Side-chain changes in a minibinder against dihydroneopterin triphosphate 2'-epimerase

The target was bacterial dihydroneopterin triphosphate 2'-epimerase.

Target sequence: MGTIKLKKIRARTIIGCMGIERVEKQDILINLEVKYDSTKASLSDNVEDSLNYKDLEGKVVEFVENSDFHILERLSRAILEFILQDSRIKWSSIEIEKPKALKFCDTVSYSITSDDI

Starting minibinder sequence: GDEELDRLLEEIVEMIRRGEYSEEELVRLAREIRERYPIGRHFEYILRYVRERLSEEDARYALQLIFFA

All structures and shifts in binding described here were predicted by computation, and none was checked by experiment.

In the first trial, the Leu63Phe variant had a far lower predicted binding strength than the starting design. Leu63, in the binder's fourth helix, had rested against the target's Gln85. With phenylalanine there, the binder could not be placed reliably on the target. A rigid ring may have been too bulky for a space that suited leucine.

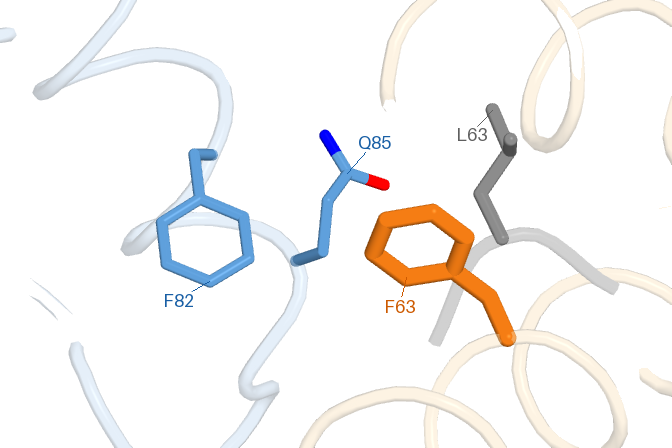
Leu63Phe near Phe82 and Gln85, with the old side chain in gray, the new one in orange and target residues in blue. Dashes in these pictures mark polar contacts in a single prediction; the text goes by what most predictions agree on, which may be fewer bonds.

For Phe68Ser, the predicted direction of binding was downward. Phe68, near the end of the same helix, had lain against the target's Lys59, Phe82, Ile83, Gln85 and Asp86, and the variant had no dependable binding geometry. A small, polar serine probably could not replace the broad nonpolar surface of the ring.

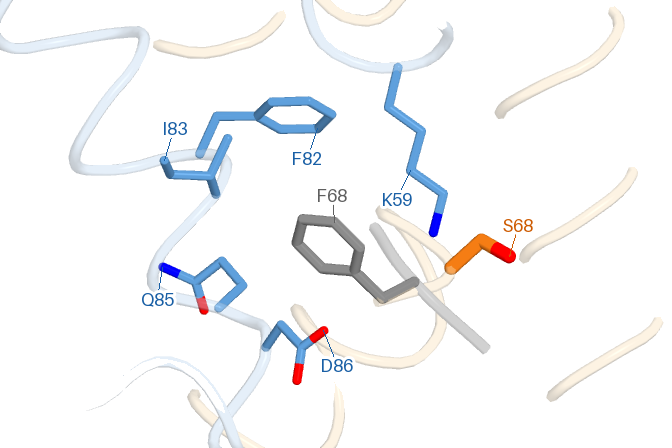
Phe68Ser with the target's Lys59, Phe82, Ile83, Gln85 and Asp86.

With Arg51Trp, predicted binding came out about equal to that of the starting design, which remained the best design so far. Arg51, in the binder's third helix, had only grazed the target's Gln85, and tryptophan found no lasting partner. The binder's Phe43 also lost its contact with the target's Ala78. Position 51 appeared too peripheral for a large ring to add anything.

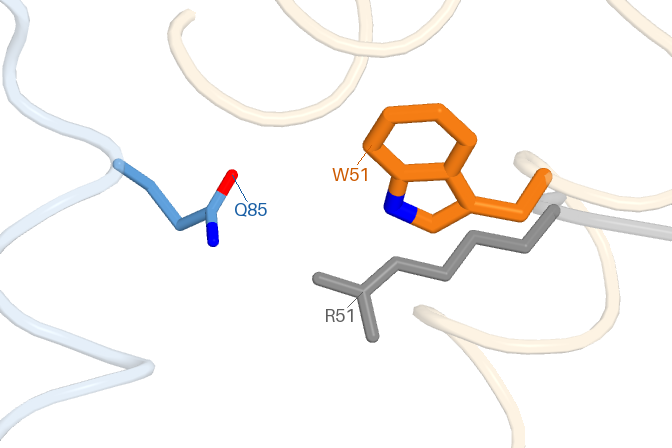
Arg51Trp with the target's Gln85.

Modelled binding strength for the Phe67His variant was lower than for the best design so far. Phe67, in the binder's fourth helix, had sat against the target's Phe82 and Gln85, whereas the histidine variant's position on the target was uncertain. Histidine retains a flat ring, but it is smaller and more polar, and so was probably a poorer partner for Phe82.

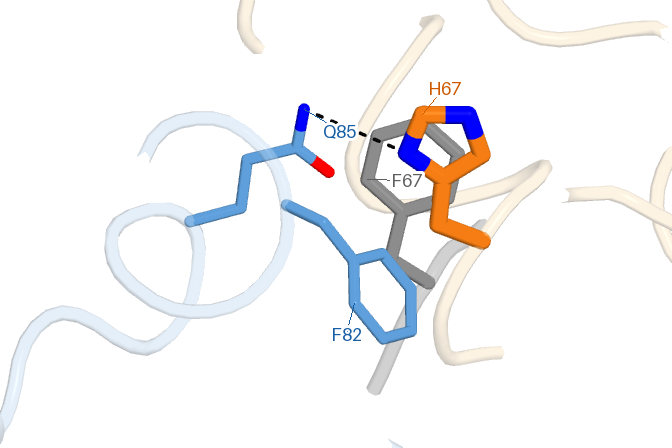
Phe67His with the target's Phe82 and Gln85.

The Phe68Arg change moved predicted binding downward. The model no longer supported a definite complex in place of the one in which the binder's ring met the target's Lys59, Phe82 and their neighbors. Since both a small polar residue and a long charged one had fallen short, the position seemed to need a nonpolar face as well as size.

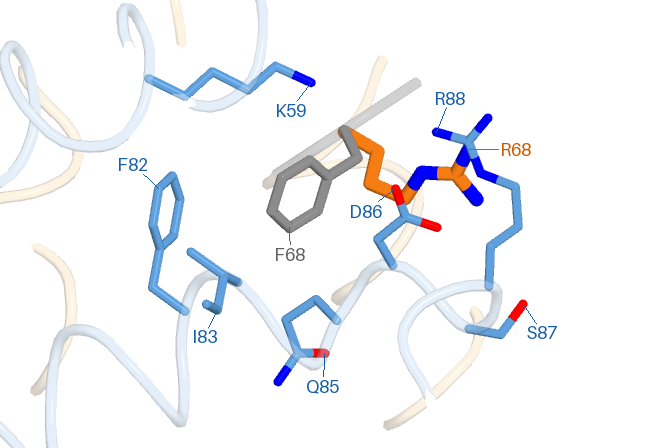
Phe68Arg with target residues including Lys59, Phe82, Gln85 and Asp86.

With Phe43Ala, binding was predicted to be far weaker than for the best design so far. Phe43, in the binder's third helix, had nestled among the target's Phe63, Ala78, Glu81 and Phe82. The alanine variant could not be positioned with confidence. Cutting the ring back to a methyl group presumably left this largely hydrophobic site unfilled.

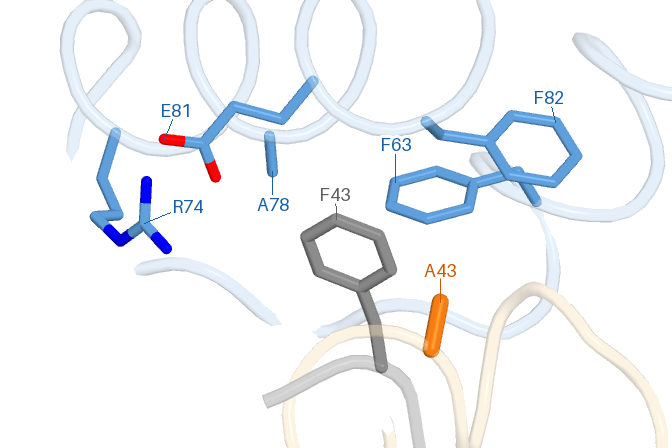
Phe43Ala with the target's Phe63, Ala78, Glu81 and Phe82.

The Arg60Tyr variant's computed binding strength was far below that of the best design so far. Arg60, in the binder's fourth helix, had made only a glancing contact with the target's Gln85, yet tyrosine left the whole arrangement uncertain. So faint a contact did not explain so large a loss.

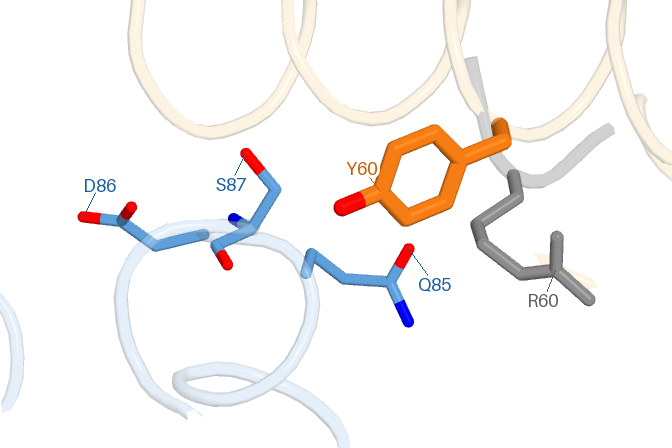
Arg60Tyr with the target's Gln85, Asp86 and Ser87.

For Phe43Trp, predicted binding turned sharply downward. The fit of the binder's ring between the target's Phe63, Ala78, Glu81 and Phe82 gave way to a complex too uncertain to interpret. Tryptophan is aromatic but larger, and together with the alanine result this suggested a site closely matched to the size of phenylalanine.

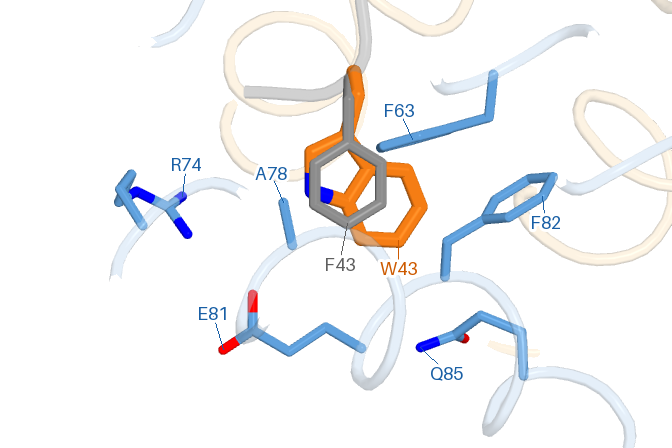
Phe43Trp with the target's Phe63, Ala78, Glu81 and Phe82.

With Glu44Val, predicted binding came out stronger, and the variant became the best design so far. Glu44, in the binder's third helix, had formed a salt bridge with the target's Arg74. Valine gave this up and leaned instead on Phe69, in a target loop. Water competes strongly for charged groups at a protein surface, so covering part of an aromatic ring may have been worth more than the ion pair. Later trials carried Val44.

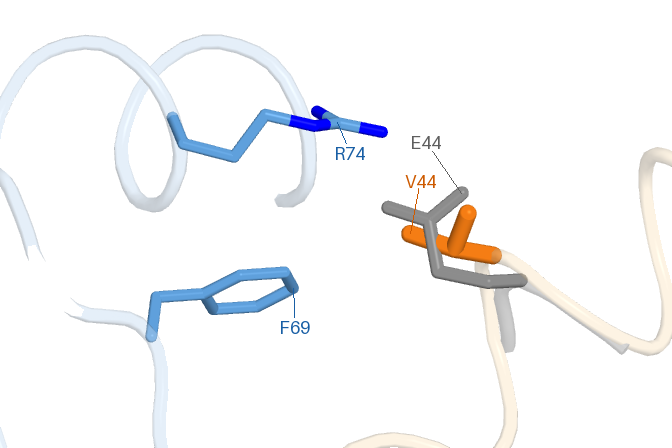
Glu44Val with the target's Phe69 and Arg74.

Predicted binding strength for the Phe67Gln variant was far lower than for the best design so far. The binder's ring had still been lying against the target's Phe82 and Gln85, and with glutamine no trustworthy arrangement emerged. Like histidine, this polar residue probably served Phe82 poorly, and it lacked even a ring.

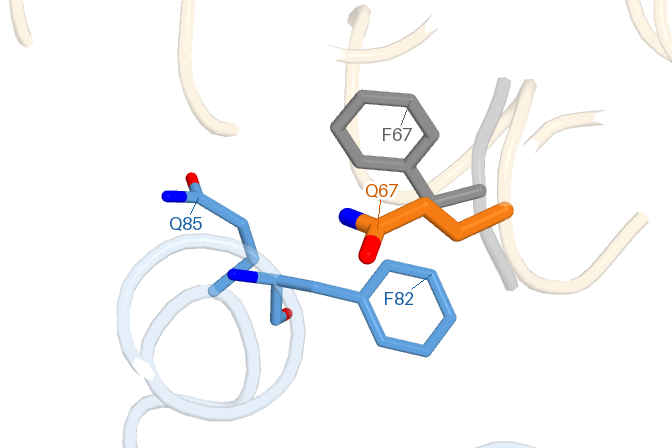
Phe67Gln with the target's Phe82 and Gln85.

The Pro38Asp change sent modelled binding steeply downward. Pro38, in the loop before the binder's third helix, had rested on the target's Asn66, and the variant's placement was unresolved. Proline restricts the backbone, so aspartate may have loosened the loop while also putting a charge where a nonpolar ring had been.

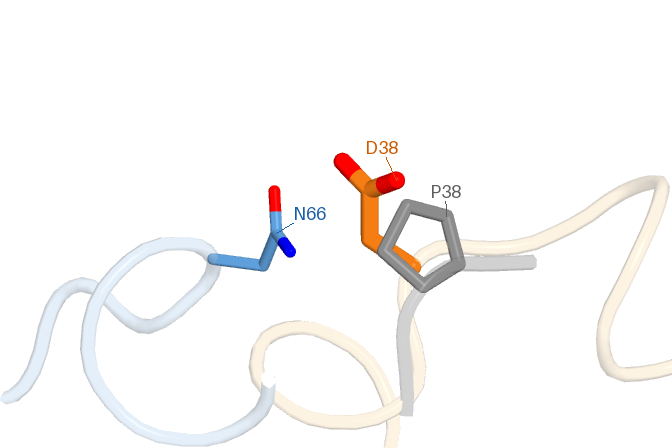
Pro38Asp with the target's Asn66.

With Arg41His, binding was computed to be weaker than for the best design so far. Arg41, early in the binder's third helix, had made a backbone-to-backbone hydrogen bond with the target's Asn66, while its side chain lay along the target's Asp68 and formed a salt bridge with it. Histidine kept the backbone bond but offered Asp68 only a hydrogen bond. Being shorter and mostly uncharged, it was probably a lesser match for the carboxylate.

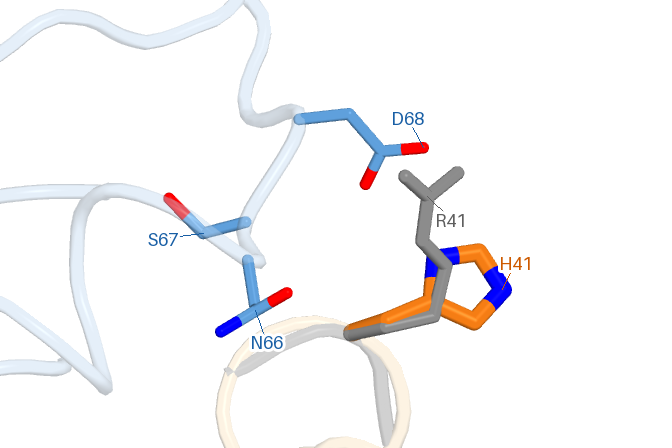
Arg41His with the target's Asn66, Ser67 and Asp68.

The Phe68Glu variant was predicted to bind far less strongly than the best design so far. In that design the binder's Phe68 touched the target's Lys59, Phe82 and Gln85, but the variant had no well-defined place on the target. Any attraction to Lys59 apparently could not make up for the missing ring, in keeping with the serine and arginine results.

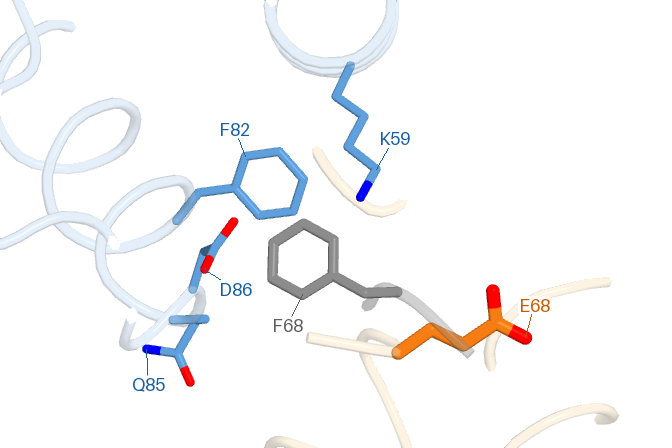
Phe68Glu with the target's Lys59, Phe82, Gln85 and Asp86.

For Arg41Glu, the predicted direction was strongly downward. The binder's arginine had paired with the target's Asp68, and with glutamate the model could not settle on a complex. Like charges would be expected to repel here. The order of arginine, then histidine, then glutamate was consistent with a preference for positive charge.

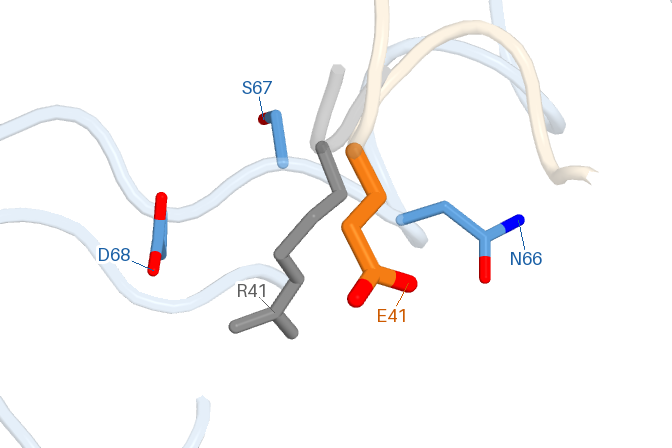
Arg41Glu with the target's Asn66, Ser67 and Asp68.

With Leu47Arg, modelled binding came out stronger than for the best design so far, and the change was kept alongside Val44. Leu47, in the binder's third helix, had only brushed the target's Glu81 and Gln85. Arginine lay against Glu81 and formed a salt bridge with it. Its length and charge probably let it engage an acidic group to which leucine had little to offer.

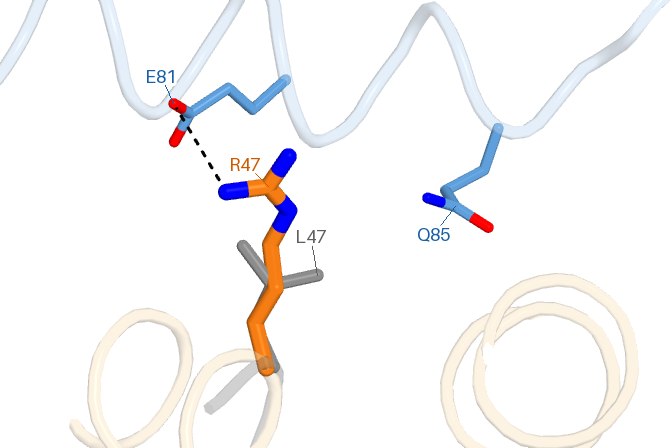
Leu47Arg with the target's Glu81 and Gln85.

Expected binding strength for the Phe43Tyr variant was far lower than for the best design so far. Tyrosine preserved the ring's contacts with the target's Phe63, Ala78 and Phe82, and hydrogen-bonded to Glu81 where phenylalanine had simply rested against it. The binder's Arg47, however, lost both its close contact and its salt bridge with Glu81. The added hydroxyl may have crowded a snug site and competed with the arginine, so that the new hydrogen bond cost more than it returned.

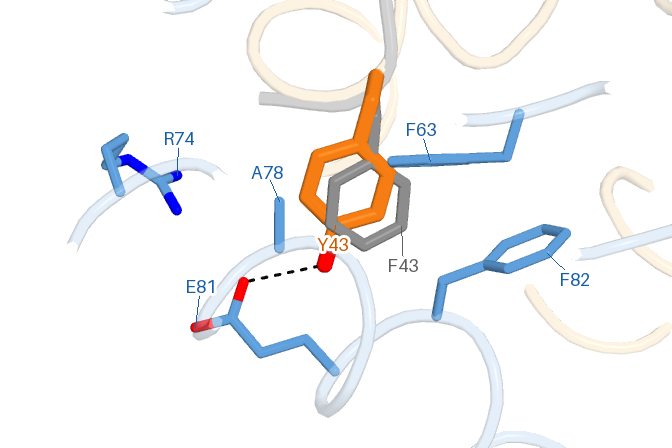
Phe43Tyr with the target's Phe63, Ala78, Glu81 and Phe82.

The Gln64Asn change moved predicted binding sharply upward, and it was retained. In the best design so far, Gln64 of the binder's fourth helix had only skimmed the target's Gln85 and Asp86. Asparagine settled against Gln85 and hydrogen-bonded to its backbone. One methylene shorter, it probably held the same amide group at a better distance and with less flexibility to lose.

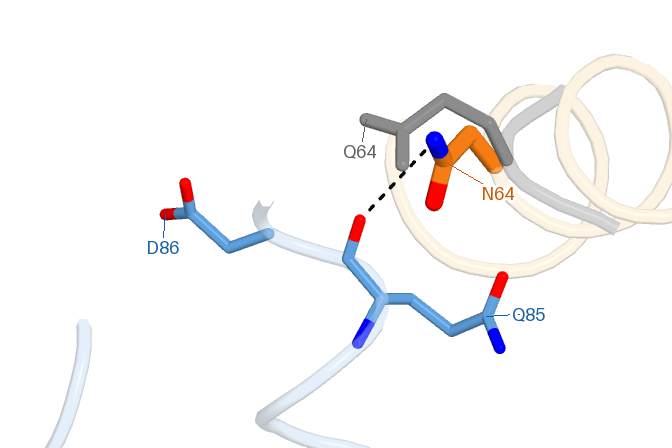
Gln64Asn with the target's Gln85 and Asp86.

The best design overall combined Glu44Val, Leu47Arg and Gln64Asn. It had a confidently modelled interface and was predicted to bind far more strongly than the starting design.

Final minibinder sequence: GDEELDRLLEEIVEMIRRGEYSEEELVRLAREIRERYPIGRHFVYIRRYVRERLSEEDARYALNLIFFA

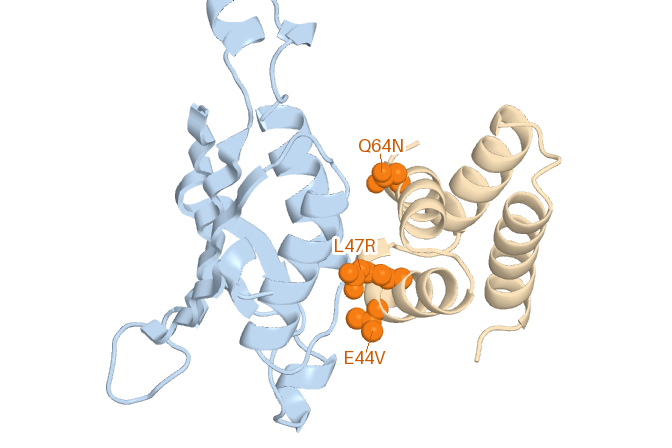
The whole final complex, with the target in pale blue, the binder in pale orange and the side chains that differ from the start as orange spheres.

On this target, the predictions favored a hydrophobic center built around the target's Phe63 and Phe82. The binder's Phe43 and Ile39 met both rings, although Ile39 was never varied, and its Phe67 and Phe68 also covered Phe82. Position 43 did best with phenylalanine, ahead of smaller, larger or hydroxylated alternatives. At positions 67 and 68, every polar or charged replacement tried weakened predicted binding.

Around that center, the predictions favored arginines at binder positions 41 and 47, facing the target's Asp68 and Glu81, a small nonpolar valine at 44 against the target's Phe69, and a short amide at 64 reaching the backbone of the target's Gln85. They also favored keeping the binder's Pro38, Leu63 and Arg60, the last of which hydrogen-bonded to the backbone of the target's Leu84 and Gln85 in the final model. They weighed against acidic residues at 38 and 41, aromatic rings at 60 and 63, and a polar group at 43 that could draw the target's Glu81 away from the binder's Arg47.